# Nanobody variants against a PqqD family protein

The target is a PqqD family protein from Actinomycetota, possibly a single domain of it.

Target sequence: MQGLPTLAAMAAHPAQVPRLDITETDDGLVVFQPETRRVHHLNVTAALIFELCTGANSDEQIVALVQQAFGLDEAPTAEVATVMASLRAEQLIA

Starting nanobody, numbered sequentially along the chain: QVQLVESGGGLVQVGGSLRLSCVVSGSVYIIVSLGWYRQAPGKRREMVADIPLSGKTDYAGSVKGRFTISRDNAKKTSYLQMNNVKPEDTGVYYCRLQSSGIYWGQGTQVTVSS

In silico complex, binder last:
Amino acid sequence: MQGLPTLAAMAAHPAQVPRLDITETDDGLVVFQPETRRVHHLNVTAALIFELCTGANSDEQIVALVQQAFGLDEAPTAEVATVMASLRAEQLIA
Amino acid sequence: QVQLVESGGGLVQVGGSLRLSCVVSGSVYIIVSLGWYRQAPGKRREMVADIPLSGKTDYAGSVKGRFTISRDNAKKTSYLQMNNVKPEDTGVYYCRLQSSGIYWGQGTQVTVSS
Repeated sequence: MQGLPTLAAMAAHPAQVPRLDITETDDGLVVFQPETRRVHHLNVTAALIFELCTGANSDEQIVALVQQAFGLDEAPTAEVATVMASLRAEQLIA
Repeated sequence: QVQLVESGGGLVQVGGSLRLSCVVSGSVYIIVSLGWYRQAPGKRREMVADIPLSGKTDYAGSVKGRFTISRDNAKKTSYLQMNNVKPEDTGVYYCRLQSSGIYWGQGTQVTVSS
């Protein structure tokens, strides 16, 4: 009944970092990060992916939900990976 | 948390019209889809209409041409316009929201009388 998930296992279920201030806009989200005092503008696609990063979804599940939301014929695996890499680089998800 | 509250149900005569509303509240900003389902006594809950982020609406065959789903983003509200209603439209209508999870409202009764 012990043993925390490894860092690799935790990274497989991306989650928003805590204490972000989120404002909805007509074309996505504005995310304010108080600890760094940075403002991030997420377009609709990035905003959707960010919203789905709850810690409960794998990368695969996120890809499937994005595909469903936009009605895409092909799974958008590469595009989602690119956006998630950008969100991680901006310290918005871990 | 996310809450869905339906309203606008009631008694309507065959051939009449009724508009249902679903107000979404809580911490959800981008929604994969919003929909309406219904359940008649003794029957399974069935899809009536769905509007995903793409806007490509989907309808049950039994309601095509009579019902229209729409939404107002500023009010966080989904609407189901029910025209030319029939007795088989009687049931409890539930709002459904899909994001990272699936959320349901408590339902609103629609009764079609002759």

All structures are computed, and every statement about binding rests on a prediction rather than a measurement.

## Contacts around target residues Q68 to F70

The V32M/S54N variant is compared with the parent sequence, initially the starting nanobody, and its predicted binding is inferior. In the parent, binder V32 in CDR1 lies against target Q68 and A69. Binder S54 in CDR2 forms a backbone-to-backbone hydrogen bond with target A69 and rests on F70. The variant cannot be placed reliably on the target, so its contacts are unknown. Both new side chains are larger and may crowd this surface, but their effects cannot be separated.

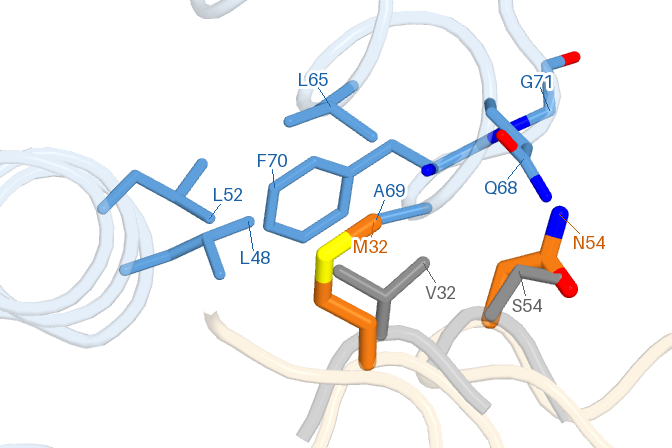
V32M/S54N near target Q68, A69 and F70, with old side chains in gray, new ones in orange and target residues in blue. Each close-up shows one of several predicted models, with close polar atoms joined by dashes; only those that persist from model to model count as bonds in the text.

For predicted binding, Q98L is strongly detrimental. Binder Q98 in CDR3 hydrogen-bonds to target Q68, an interaction that a leucine side chain cannot make. The variant has no dependable binding geometry, so it is unclear whether the missing polar group or the branched shape is responsible.

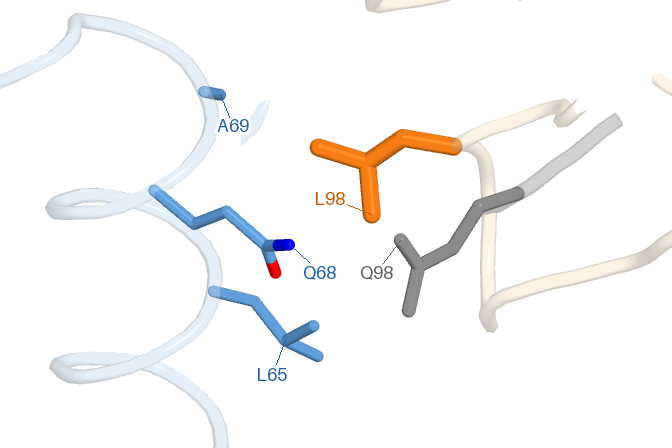
Q98L beside target L65, Q68 and A69.

S54E amounts to a large loss in predicted binding. The modelling gives no trustworthy complex in which to check the backbone bond from binder position 54 to target A69. Glutamate brings length and charge next to the nonpolar ring of target F70. Together with the earlier asparagine variant, this suggests that the position suits a small side chain.

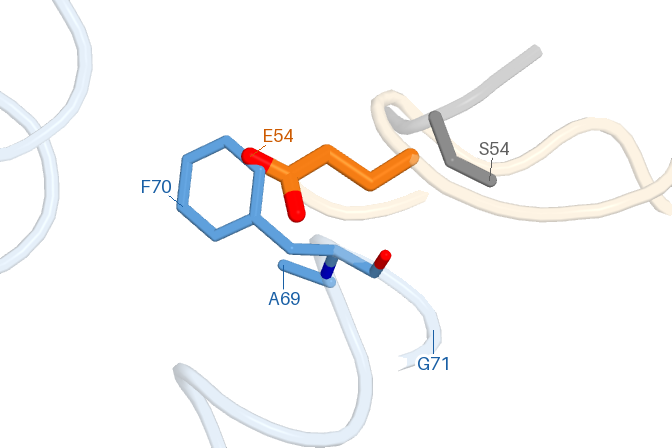
S54E laid onto the earlier design's pose, with target A69, F70 and G71.

## Contacts around target residues E51 and L52

With S100E, the nanobody is predicted to bind much more loosely. Binder S100 in CDR3 only grazes target L52, T54 and N57, and the variant's placement is uncertain. Glutamate may be too large for this site, or its charge may be unwelcome near target E51.

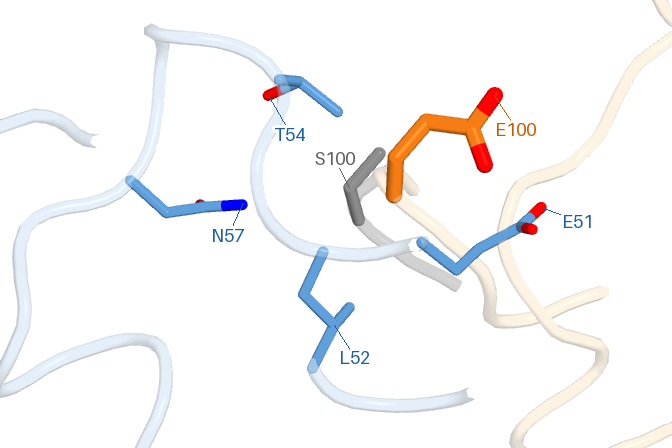
S100E laid onto the earlier design's pose, with target E51, L52, T54 and N57.

Incorporating V28L is expected to reduce affinity sharply. Binder V28 in CDR1 makes only marginal contact with target E51, which does not explain so large an effect, and the variant yields no reliable complex. One possibility is that valine helps shape the loop that presents its neighbors, binder Y29 and I30.

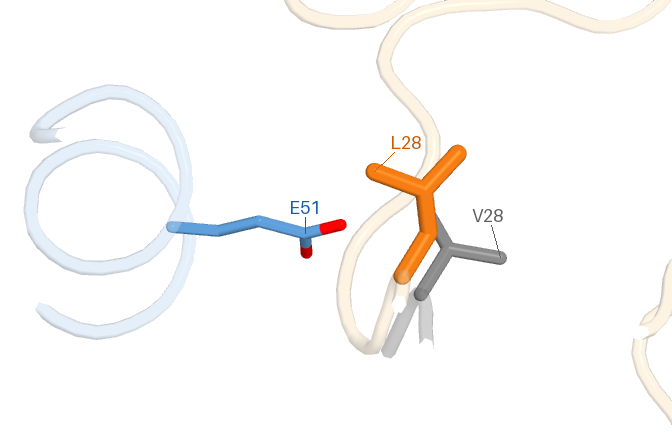
V28L next to target E51.

Set against the parent sequence, V28T/Y29F shows far inferior predicted binding. Binder Y29 lies against target I22, L29 and E51, and also makes a backbone hydrogen bond to E51. Phenylalanine keeps the ring but drops the hydroxyl, while threonine adds polarity at binder position 28 with little change in shape. The variant's position on the target is unresolved, and neither replacement can be blamed individually.

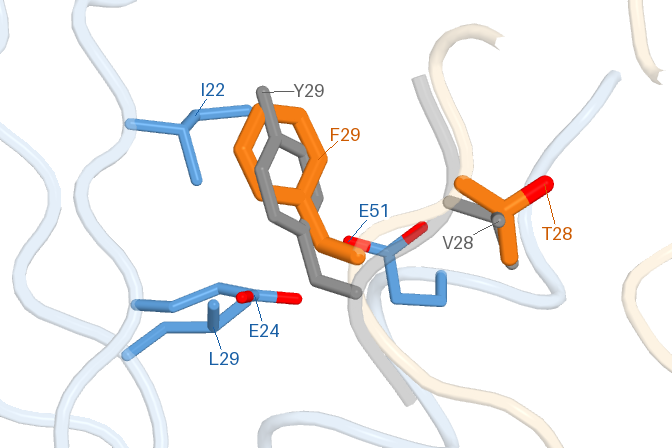
V28T/Y29F with target I22, E24, L29 and E51.

The Y29W/L53D combination is highly detrimental to predicted binding, again without a credible complex. Tryptophan puts a larger ring where binder Y29 meets target I22 and L29. Aspartate puts a charge where binder L53, in CDR2, covers the nonpolar target residues A69 and F70. Either could account for the loss. None of the replacements so far is carried forward.

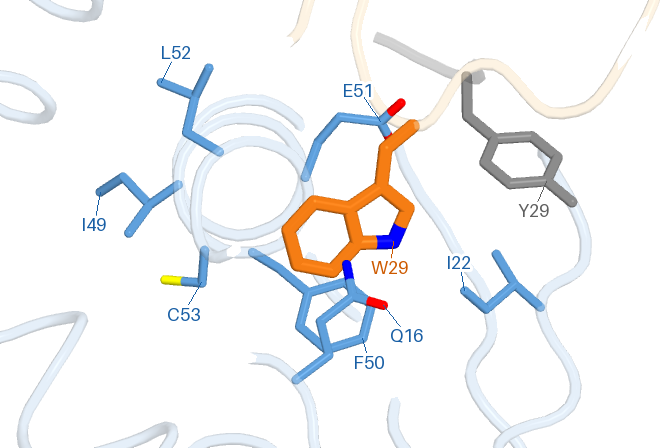
Y29W laid onto the earlier design's pose, with target residues including I22, F50, E51 and L52.

S99G represents a large gain in predicted binding and becomes the parent sequence. Binder S99 in CDR3 lightly touches target E51, L52 and L65, and glycine keeps only the slight contacts with L52 and L65. The hydrogen bond from binder Q98 to target Q68 disappears, so that bond is evidently dispensable in this background. These contact changes do not explain the gain. Glycine may let the loop settle more closely, since it has no side chain and allows backbone angles that other residues disfavor.

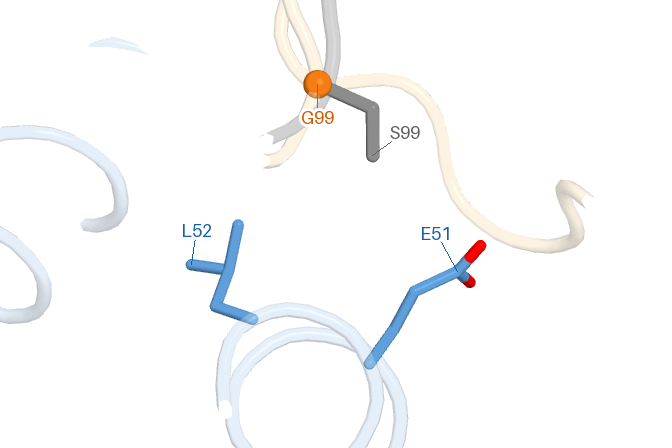
S99G near target E51 and L52.

## CDR1 and CDR2 at the target's strands and helices

The Y29R variant is predicted to bind far more loosely than the new parent. Binder Y29, which now also lies against target E24, has a backbone hydrogen bond to target E51. Arginine reaches the same four target residues, I22, E24, L29 and E51, but makes a salt bridge to E51 in place of that bond. Binder I30 also gains contact with target E51. Pairing charges is apparently a poor exchange here, perhaps because a flat ring covers target I22 and L29 better than a flexible, charged chain does.

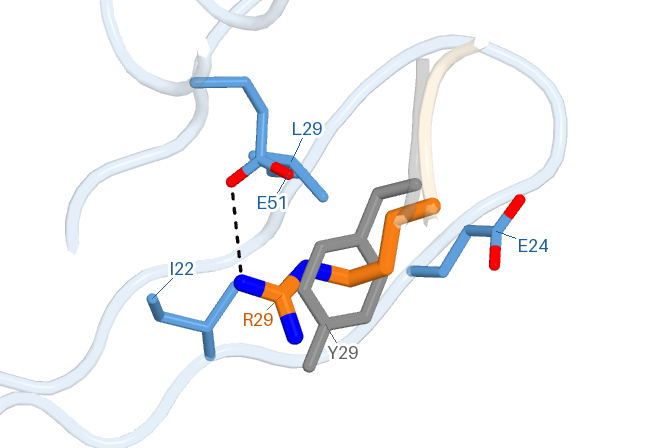
Y29R with target I22, E24, L29 and E51.

Introducing P52I is expected to raise affinity, and the replacement joins S99G in the parent sequence. Binder position 52 in CDR2 rests on target A69 both before and after, so no new partner accounts for the improvement. Isoleucine may fit this nonpolar spot better, or removing proline's backbone constraint may help the loop position binder L53 and S54.

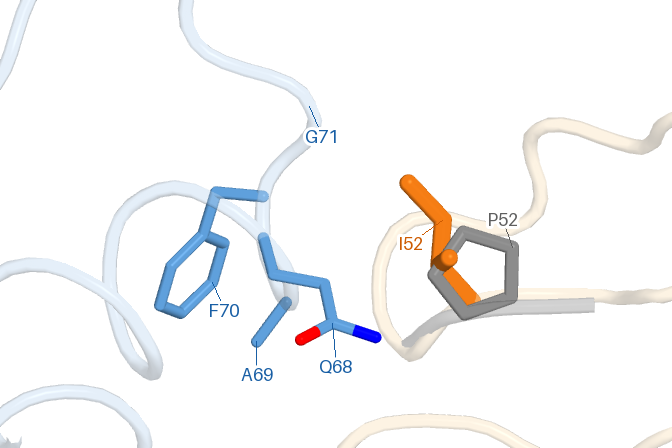
P52I beside target Q68, A69, F70 and G71.

When Y29S is compared with this parent, its predicted binding proves far inferior. Serine at binder position 29 keeps the backbone hydrogen bond to target E51 and the contact with E24, but no longer packs against I22, L29 or E51. The backbone bond alone thus appears insufficient, and much of tyrosine's value probably lies in the surface its ring covers.

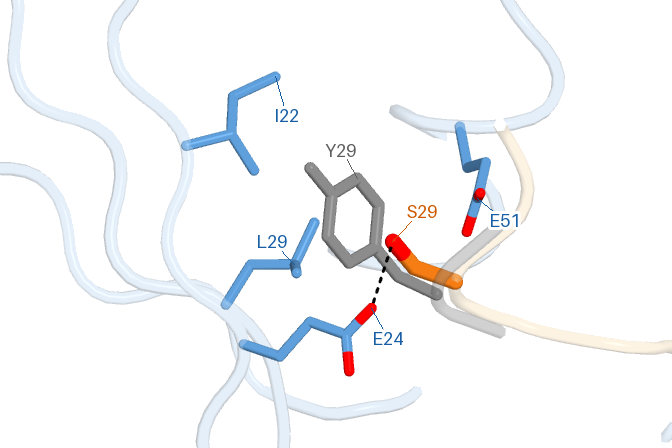
Y29S with target I22, E24, L29 and E51.

## CDR3 and CDR1 around the target helix bearing E51

For predicted binding, S33A/S100A is beneficial, and both replacements enter the parent sequence. Binder position 33 in CDR1 only brushes target Q68, whether it is serine or alanine. Binder S100 by now rests on target L52, and alanine keeps that contact while adding a backbone hydrogen bond to target N57. A methyl group suits a leucine neighbor, and its small size contrasts with the glutamate tried earlier. The visible change is at position 100, but the gain can be credited only to the pair.

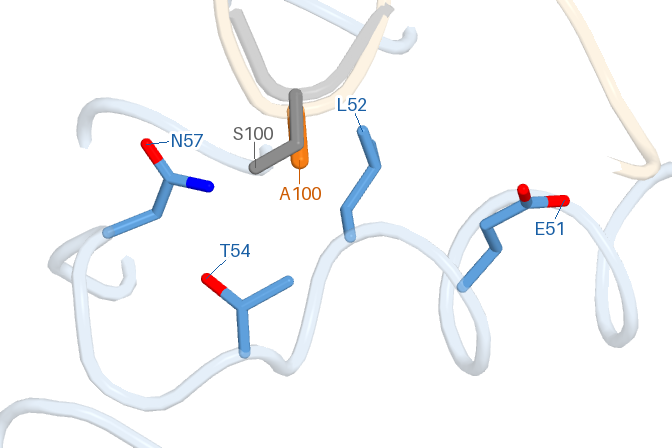
S100A with target E51, L52, T54 and N57.

Y29R/G99S comes out as a large loss in predicted binding. Arginine at binder position 29 again trades the backbone hydrogen bond to target E51 for a salt bridge. Binder I30 gains packing against E51 but loses the backbone hydrogen bond it makes to that residue in the current parent. Serine at binder position 99 has the same faint contacts with target L52 and L65 as glycine. Earlier variants disfavor both arginine at 29 and serine at 99, so both may contribute.

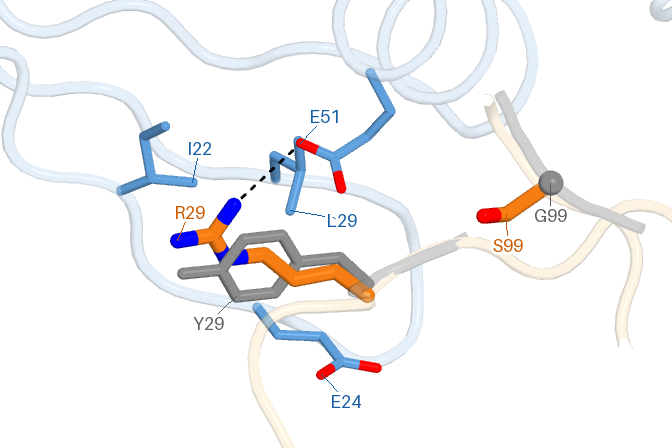
Y29R/G99S, shown with target I22, E24, L29 and E51.

With Y29R alone, the nanobody is predicted to bind more loosely than the same parent. The salt bridge to target E51 forms again, and binder residues 29 and 30 both lose their backbone hydrogen bonds to it. New packing of binder I30 on target E51, and of binder I52 on target Q68, does not compensate. The loss is smaller than with Y29R/G99S, which supports a separate benefit from glycine at binder position 99.

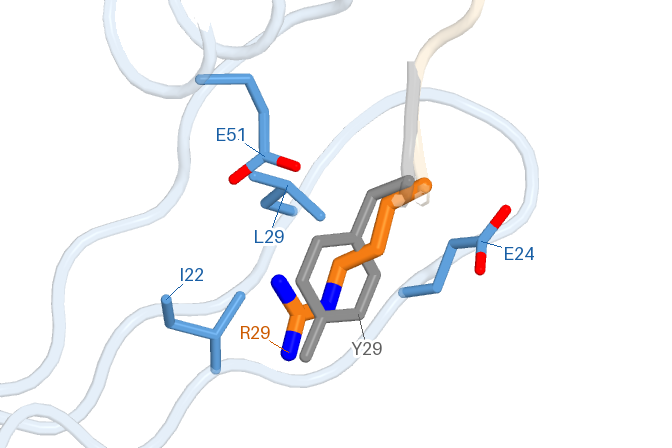
Y29R with target I22, E24, L29 and E51.

Incorporating G99L is expected to lower affinity substantially. Leucine at binder position 99 retains only a glancing contact with target L65, and neighboring binder A100 no longer rests on target L52. Although both target residues are nonpolar, the added hydrophobic bulk finds no useful packing. As serine also fares worse than glycine, a side chain here probably interferes with the way CDR3 sits.

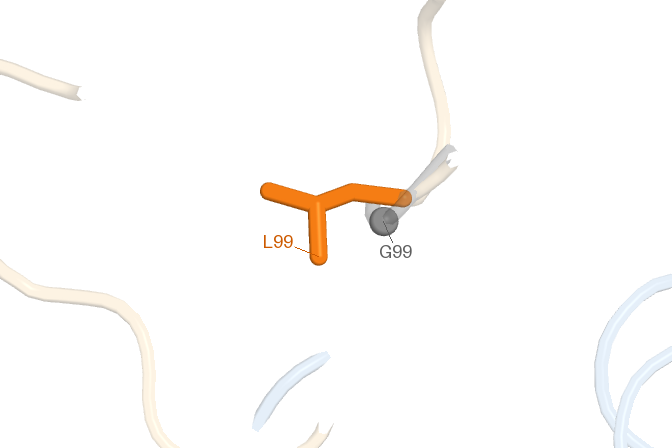
G99L, with no target residue close enough to be drawn.

Relative to the parent sequence, Y29G shows inferior predicted binding. Glycine at binder position 29 keeps only a slight contact with target E51, giving up the ring's packing and the backbone hydrogen bond. Changes also appear farther away: the salt bridge from binder framework residue K76 to target E24 is lost, as is the packing of binder A100 on target L52. Binder I52 shifts from target A69 to Q68, and binder I30 gains contact with target E51. This spread suggests that tyrosine helps set the orientation of the whole nanobody.

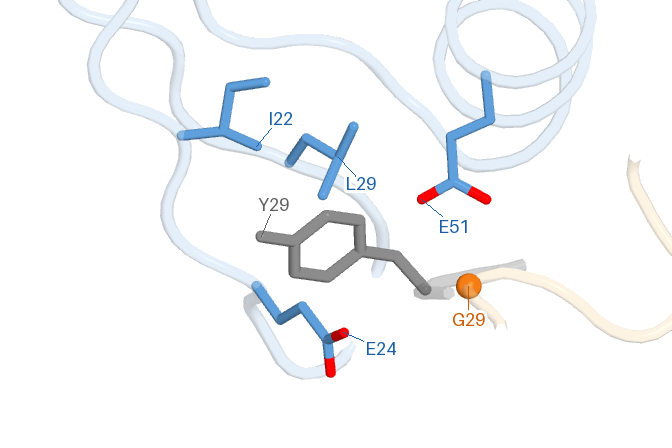
Y29G with target I22, E24, L29 and E51.

## The resulting interface

The best design carries S33A/P52I/S99G/S100A. Its predicted binding is far better than that of the starting nanobody, and its interface is modelled with confidence.

Final sequence: QVQLVESGGGLVQVGGSLRLSCVVSGSVYIIVALGWYRQAPGKRREMVADIILSGKTDYAGSVKGRFTISRDNAKKTSYLQMNNVKPEDTGVYYCRLQGAGIYWGQGTQVTVSS

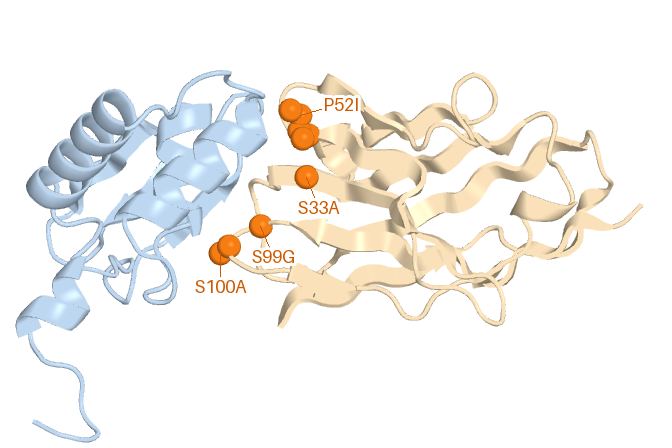
The whole final complex, with the target in pale blue, the binder in pale orange and side chains that differ from the start as orange spheres.

The predictions favor tyrosine at binder position 29, covering target I22, E24, L29 and E51, with backbone hydrogen bonds from binder residues 29 and 30 to E51. Binder I30 supplies a nonpolar side chain for target A47 and L48, and binder K76 a positive charge for target E24, although neither was varied.

On target residues 68 to 70, the favored design uses compact nonpolar side chains and backbone bonds. Binder V32 lies on Q68 and A69, binder I52 on A69, and binder L53 on A69 and F70. Binder L53 and the small S54 both hydrogen-bond to the backbone of target A69. In CDR3, the predictions favor glutamine at 98, now resting on target L65, glycine at 99, and a small residue at 100 against target L52 and N57. Alanine at 100 is supported only together with alanine at 33.

The predictions argue against glutamate at binder positions 54 and 100, and against leucine at 28, 98 and 99. They also disfavor trading the ring at binder position 29 for a small residue or for arginine, even though arginine forms a salt bridge.